User: The target is a DUF4912 domain-containing protein from Bacillota.

Target sequence: MAVKPQGLLNRETLPEYYEEDRLVLLPRDPYSLFAYWEISVSTREHIRESWGEDIWRSSFPVLRICKHRWSRQGTIDNVTDINLKHGANNWYVHVNSPDHFYHAELGWRRPEGTFFSLLCSNLVRTPRDSISDLIDENWQLPDWKSRKLFRRISVYHLSSPELIRRLQK

Starting minibinder: SDEDYAKTVMYYFIEGSFSNALLTTENYAKFIGAKGAKKALEALYELVKKHAGEEDKEEFEYFEKFYNEAMKIIEEELQQ

The predicted pose of the binder on its target:
């Protein structure tokens, strides 16, 4: 079966919809992420042709969430598989750890139980759910007092209609 | 959503992670939508400006620096 990404990447054909295939992971809050993806019709048809109709119909889409160990990208602490609805192109992902690194893989669970990974996302760190004494080395905050304004706004506006009203104009 | 983007920027600012706020801006504008990113960032700017008092001047100017850099990223995406 030459449908794995490495097999597809070695083909000598003209570019197809594969260059449009992407999986993007974005932070949402300290305990959630947002996943967005696009899989071209060409890619879906190629996989269907390579696997055959019976295997394709019996496979279902999965979003695999990979939690990294705190200090090290590439060292996986935990893996969670999410069964997706057919046709979905995005998902709100609940996670249990702020200030942790995550990436995702998108693919299919085949009928024999194998996970076929088609796309791998960027790396994302969930924000902290509390104030940190750490200073961003690439961007200097004046001091710990400089975050007082944003704490005040956060207390009042996260449930406030004011932000929503401004977004609607 | 555009609201979620604005809230995420606030979370990163509270923790002092300006670089992550800019990276999030770039990825959101590029992959979700630059027009929505612009609206959300402008709405956040006005909200922060309304609540900034005189004692907040230094923090607000720091946020304005972020706003200008983030808007530059967003405007570049709008030209594509």
């Amino acid at each position: 079966m030459a449908v794995k990404p490495q097999g597809l990447l070695n083909r000598e054909t003209l570019p197809e919809y594969y260059e449009e295939d992407r999986l993007v992971l974005l932070p949402r809050d300290p305990y959630s992420l947002f996943a967005y993806w696009e899989i071209s019709v060409s890619t879906r048809e190629h996989i269907r042709e390579s696997w055959g109709e019976d295997i394709w119909r019996s496979s279902f889409p999965v979003l695999r969430i990979c939690k990294h160990r705190w200090s090290r990208q590439g060292t996986i602490d935990n893996v969670t598989d999410i069964n997706l609805k057919h046709g979905a192109n995005n998902w709100y992902v609940h996670v249990n750890s702020p200030d942790h690194f995550y990436h995702a893989e998108l693919g299919w669970r085949r009928p024999e139980g194998t996970f076929f990974s088609l796309l791998c996302s960027n790396l994302v760190r969930t924000p902290r759910d509390s104030i940190s004494d750490l200073i961003d080395e690439n961007w200097q905050l004046p001091d710990w007092k400089s975050r007082k304004l944003f704490r005040r706004i956060s207390v009042y506006h996260l449930s406030s209609p004011e932000l929503i009203r401004r977004l609607q104009k | 959503s555009d609201e979620d983007y604005a809230k995420t920027v606030m979370y990163y600012f509270i923790e002092g992670s300006f670089s992550n706020a800019l990276l999030t801006t770039e990825n959101y504008a590029k992959f979700i939508g630059a027009k929505g990113a612009k609206k959300a960032l402008e709405a956040l700017y006005e909200l922060v400006k309304k609540h900034a008092g005189e004692e907040d001047k230094e923090e607000f100017e720091y946020f304005e620096k972020f706003y200008n850099e983030a808007m530059k990223i967003i405007e570049e995406e709008l030209q594509q």

Every structure and every effect on binding discussed here is a computational prediction, not a measurement.

How does the binder mutant E15->R + E69->A fare?

Model: It ranks far lower than the start. Binder E15 originally forms salt bridges with target R125 and R128, while E69 rests against target W139. The mutant has no reliable predicted placement. Arginine probably repels the two target arginines, though either edit could contribute.

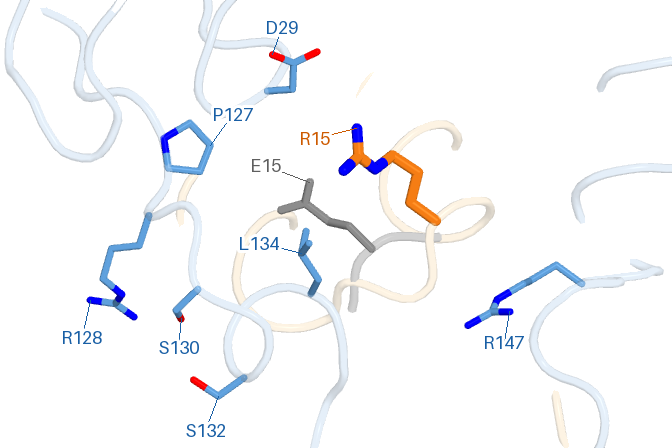
E15->R, with the old side chain in gray, the new in orange, and target residues including P127, R128 and R147 in blue. The close-ups each come from a single predicted structure, whose polar contacts are dashed; only those that persist from model to model count as bonds in the text.

User: What about M10->A + E15->V?

Model: The calculation strongly disfavors it. Binder M10 lies against target F150, I153 and S154 in the start. Alanine offers less hydrophobic surface and valine cannot form E15's salt bridges, which may be why no dependable complex emerges.

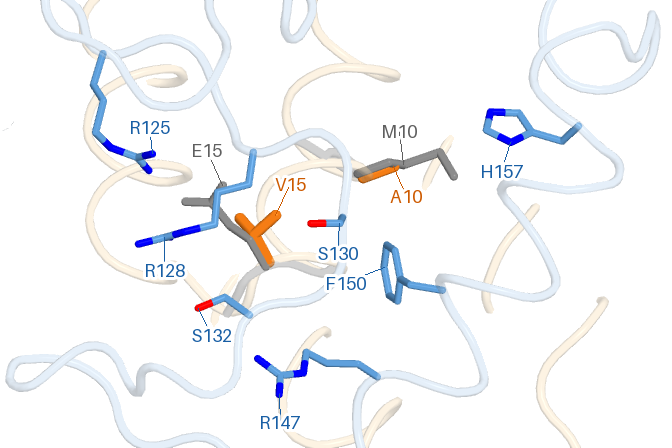
M10->A + E15->V, overlaid on the earlier pose, near target R125, R128 and F150.

User: And Y11->F + I14->M?

Model: This also ranks far below the start. Binder Y11 normally meets target D29, P30 and P127, and I14 meets target F150. The edits remove a hydroxyl and replace a branched side chain with a flexible one, but the mutant's placement is too uncertain to show which matters.

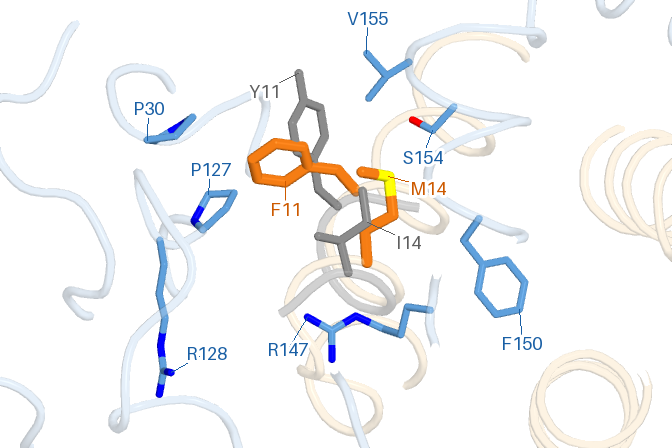
Y11->F + I14->M, with target P30, P127 and F150.

User: What happens with E15->H + A52->I?

Model: It is heavily disfavored, so the start remains the best design so far. No trustworthy arrangement is predicted. Histidine lacks the negative charge that suits target R125 and R128, a loss common to all three E15 replacements. Isoleucine might also crowd the binder loop where A52 touches target L149.

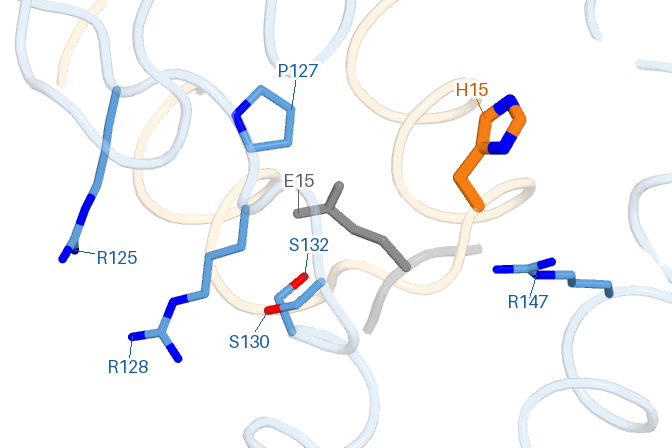
E15->H beside target R125, P127 and R128.

User: How does L23->E + K50->E do?

Model: It ranks higher, and both edits carry forward. In binder helix 3, K50 pairs with target E162 but sits near the positive R166. E50 reverses this, pairing with R166 while lying near E162. Binder position 23 has no consistent contact in either form. Elsewhere, binder N20 gains a hydrogen bond to target R125, and binder S19 loses its bonds to target D136. The new pairing may help, but its effect is not isolated.

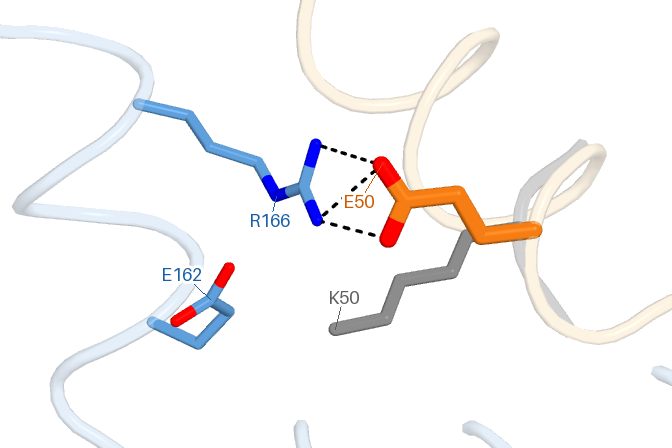
K50->E with target E162 and R166.

User: What about Y11->V + E59->N on that design?

Model: It ranks far lower. Before the edits, binder E59 in helix 4 hydrogen-bonds to the backbone of target L149 and F150. Shorter, neutral asparagine may do this poorly, and valine probably cannot cover target P30 and P127 as Y11 does. The mutant cannot be placed with confidence.

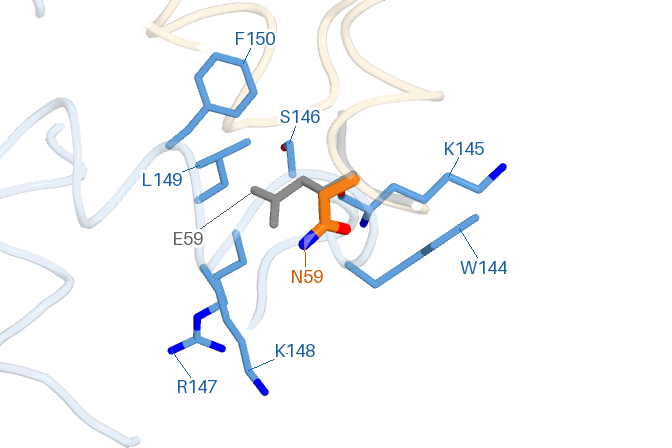
E59->N, superimposed on the earlier pose, near target R147, L149 and F150.

User: And E3->L + V48->I?

Model: The calculation favors it, making it the best design so far. Binder L3 keeps E3's contacts with target L163 and I164 and adds L167, plausibly suiting this hydrophobic patch better than a charge does. Binder I48 retains target F150 and I153 but loses L149 in this model. Either edit could be responsible.

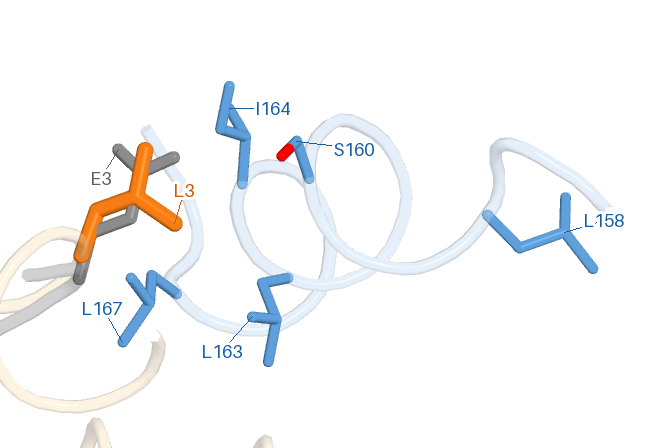
E3->L beside target L163, I164 and L167.

User: How about Y11->W + F31->M?

Model: This pair is strongly disfavored. Binder W11 keeps target D29, P30 and P127 and adds L158, while M31, like F31, touches target R22 and V24. Binder T24 loses contact with target P27, but the contacts do not readily explain so large a drop.

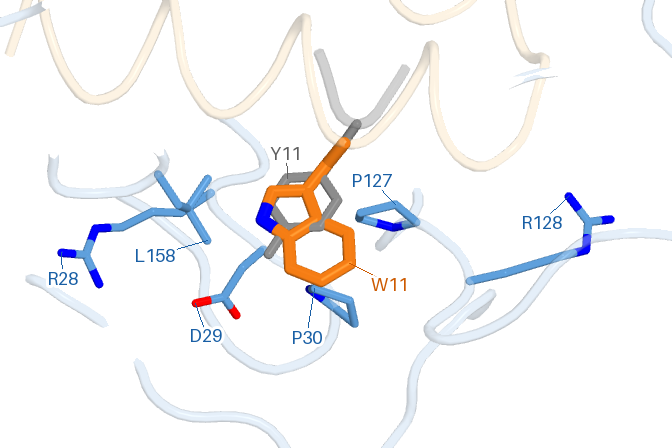
Y11->W with target D29, P30, P127 and L158.

User: What does F13->S + N27->D do?

Model: It ranks about the same and is not kept. Binder S13 still reaches target F150, and D27, like N27, only grazes target L26 and N122. The ring at binder position 13 appears dispensable here.

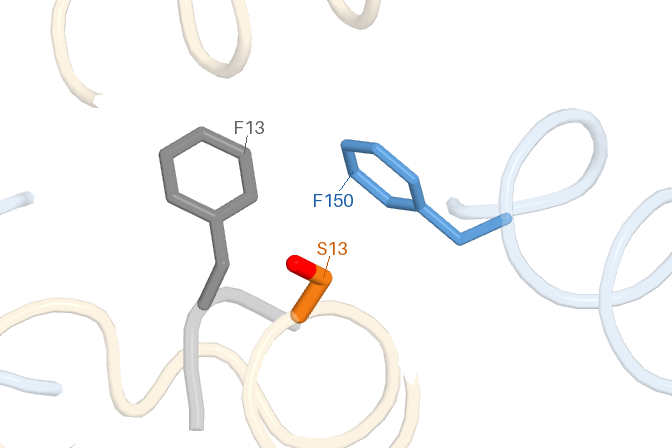
F13->S next to target F150.

User: And N27->L + H51->E?

Model: This mutant ranks higher, and both edits are kept. Binder L27 settles against target L26, which asparagine only brushed. Binder E51 preserves histidine's contact with target I153 and its backbone hydrogen bond to R152, adding an R152 salt bridge and contact with L149. Binder Y28 also gains contact with target L26 and a hydrogen bond to the P27 backbone. Better hydrophobic and charge matching may both contribute.

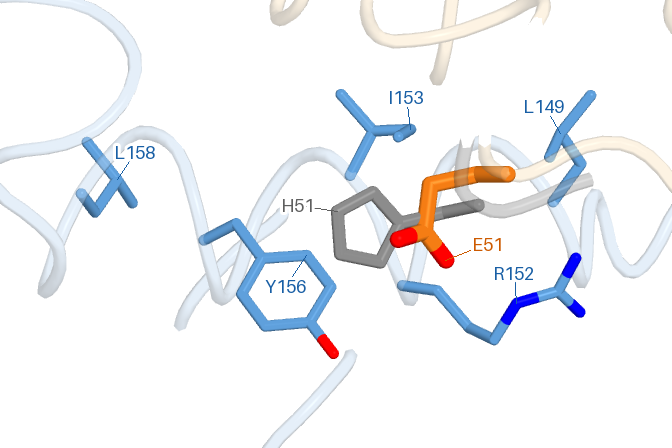
H51->E with target L149, R152 and I153.

User: What about D2->N + A6->V?

Model: The ranking is essentially unchanged, so neither edit carries forward. Binder position 2 skims target L167 either way, and V6 adds only a glancing touch of target L158 to alanine's faint contact with L163. Both positions seem peripheral.

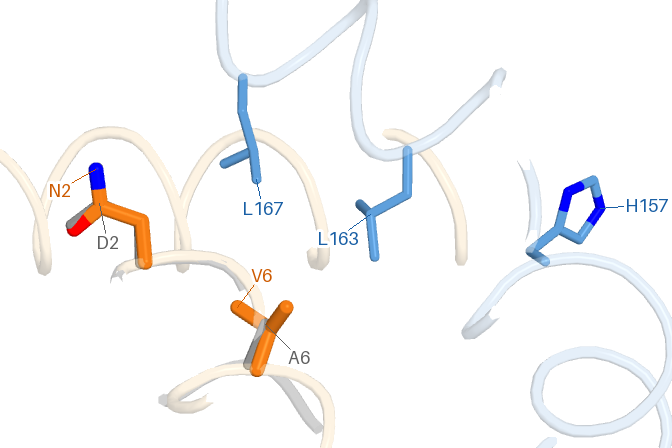
D2->N + A6->V near target H157, L163 and L167.

User: How does M10->V + Y28->V fare?

Model: It ranks lower than the best design so far. Binder V10 keeps target I153 but trades methionine's F150 contact for S154 and L158. Binder V28 still touches target L26 but has no hydroxyl to bond with the P27 backbone. Either loss could matter.

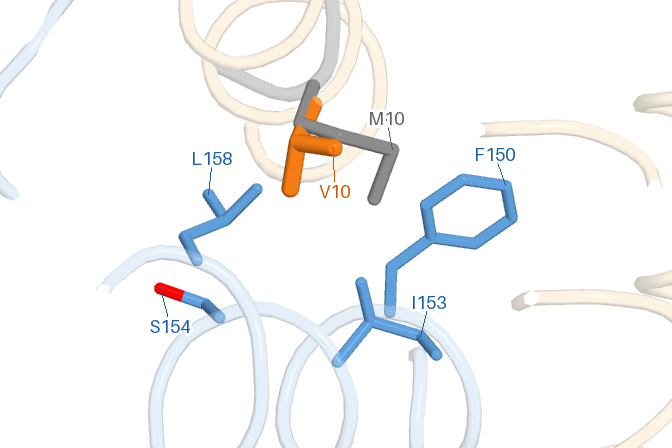
M10->V among target F150, I153, S154 and L158.

User: And Y11->F + Y28->V?

Model: The calculation disfavors this too. Binder F11 retains tyrosine's contacts with target D29, P30 and P127, while V28 again loses the bond to target P27. That shared loss casts suspicion on Y28->V, although neither mutant isolates it.

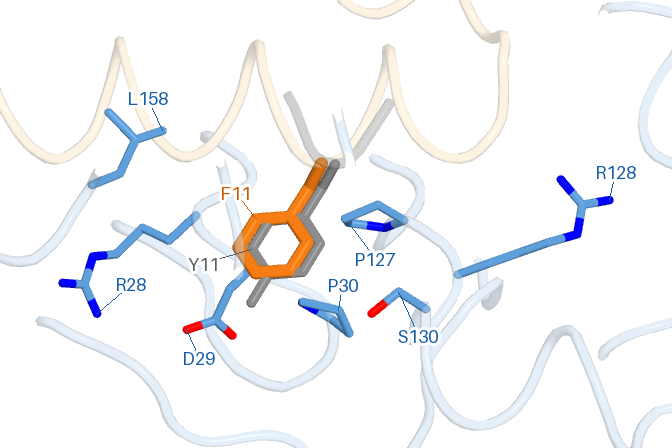
Y11->F beside target D29, P30 and P127.

User: What happens with K7->R + E51->K?

Model: It ranks lower. Binder R7 lies more fully against target L158 than lysine does, while K51 exchanges the salt bridge to target R152 for one to E162 and loses L149. Binder Y28 also loses its contacts with target L26 and P27. An acid facing R152 seems the better match, though R7 may play a part.

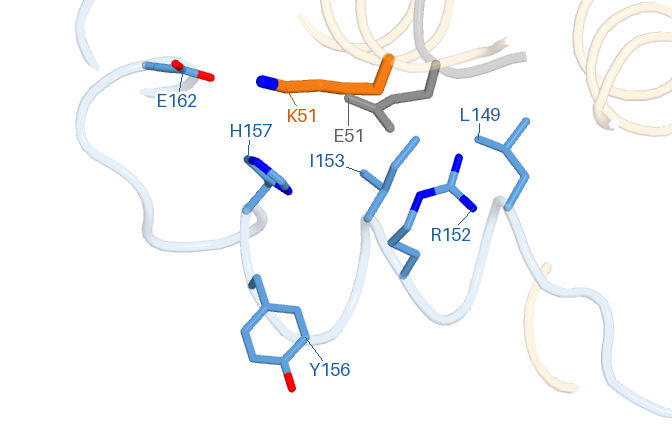
E51->K with target L149, R152 and E162.

User: How about Y12->K + E46->M?

Model: It is strongly disfavored by the calculation. Binder Y12 ordinarily sits against target P27 and P127 and hydrogen-bonds to the R125 backbone, whereas E46 hardly reaches target R166. No reliable placement emerges. Replacing the ring with a positive charge near R125 is the likelier cause, though unproven.

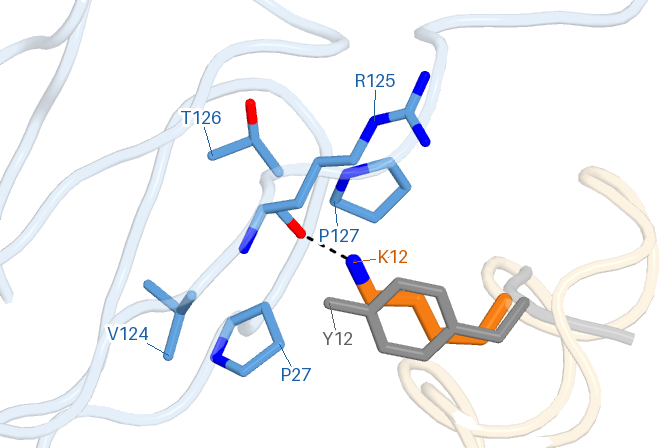
Y12->K near target P27, R125 and P127.

User: And Y28->L + E59->D?

Model: It ranks far lower. Binder D59 keeps the hydrogen bond to the backbone of target L149 but loses the one to F150. Binder L28 loses the bond to target P27 and only brushes L26. The binder also shifts, separating its D4, M10 and F31 from target R28, F150 and R22, respectively. Glutamate's reach and tyrosine's hydroxyl may both help hold the alignment.

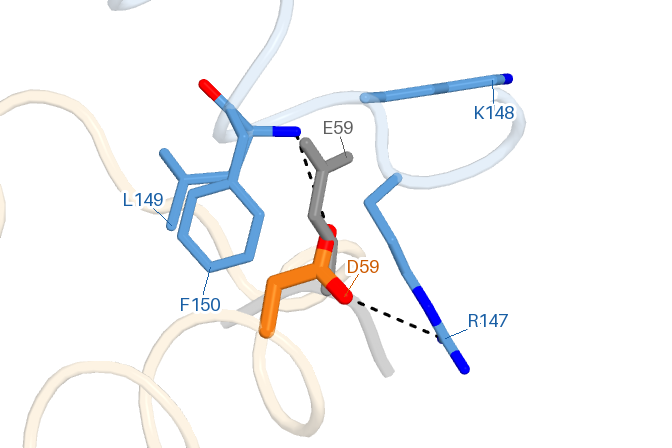
E59->D with target R147, K148, L149 and F150.

User: Which design is best overall, and what does this target want from a binder?

Model: The best carries E3->L + L23->E + N27->L + V48->I + K50->E + H51->E. It ranks far higher than the start, with a confidently predicted interface.

Final sequence: SDLDYAKTVMYYFIEGSFSNALETTELYAKFIGAKGAKKALEALYELIKEEAGEEDKEEFEYFEKFYNEAMKIIEEELQQ

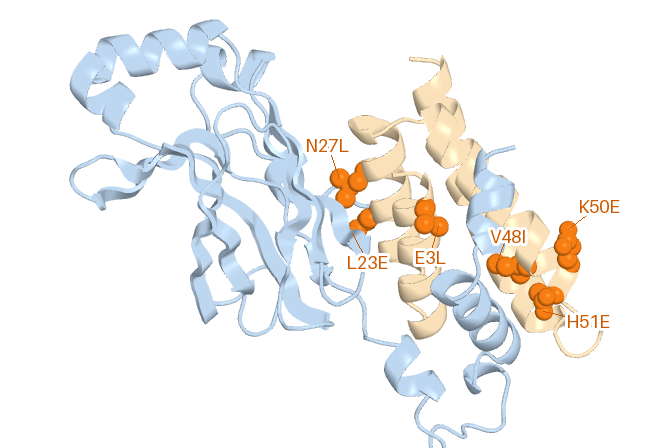
The final complex, with the target pale blue, the binder pale orange and side chains that differ from the start as orange spheres.

Because edits come in pairs, individual preferences are inferences. The predictions favor acids facing the target's arginines: binder D4 at R28, E15 at R125 and R128, E50 at R166, and E51 and D56 at R152. They also favor glutamate at binder position 59, long enough to reach the backbone of both target L149 and F150.

Around the target's prolines, the favored design has tyrosines: Y11 against P30 and P127, and Y12 and Y28 by P27, these last two bonding to target backbone. Hydrophobic binder residues cover the nonpolar patches, with L3 on target L163, I164 and L167, L27 on target L26, and M10, I14 and I48 along target L149, F150 and I153.

The predictions argue against removing E15's charge, shortening E59, placing lysine at binder positions 12 or 51, shrinking M10, or replacing Y11 or Y28. Binder positions 2, 6 and 13 appear more tolerant.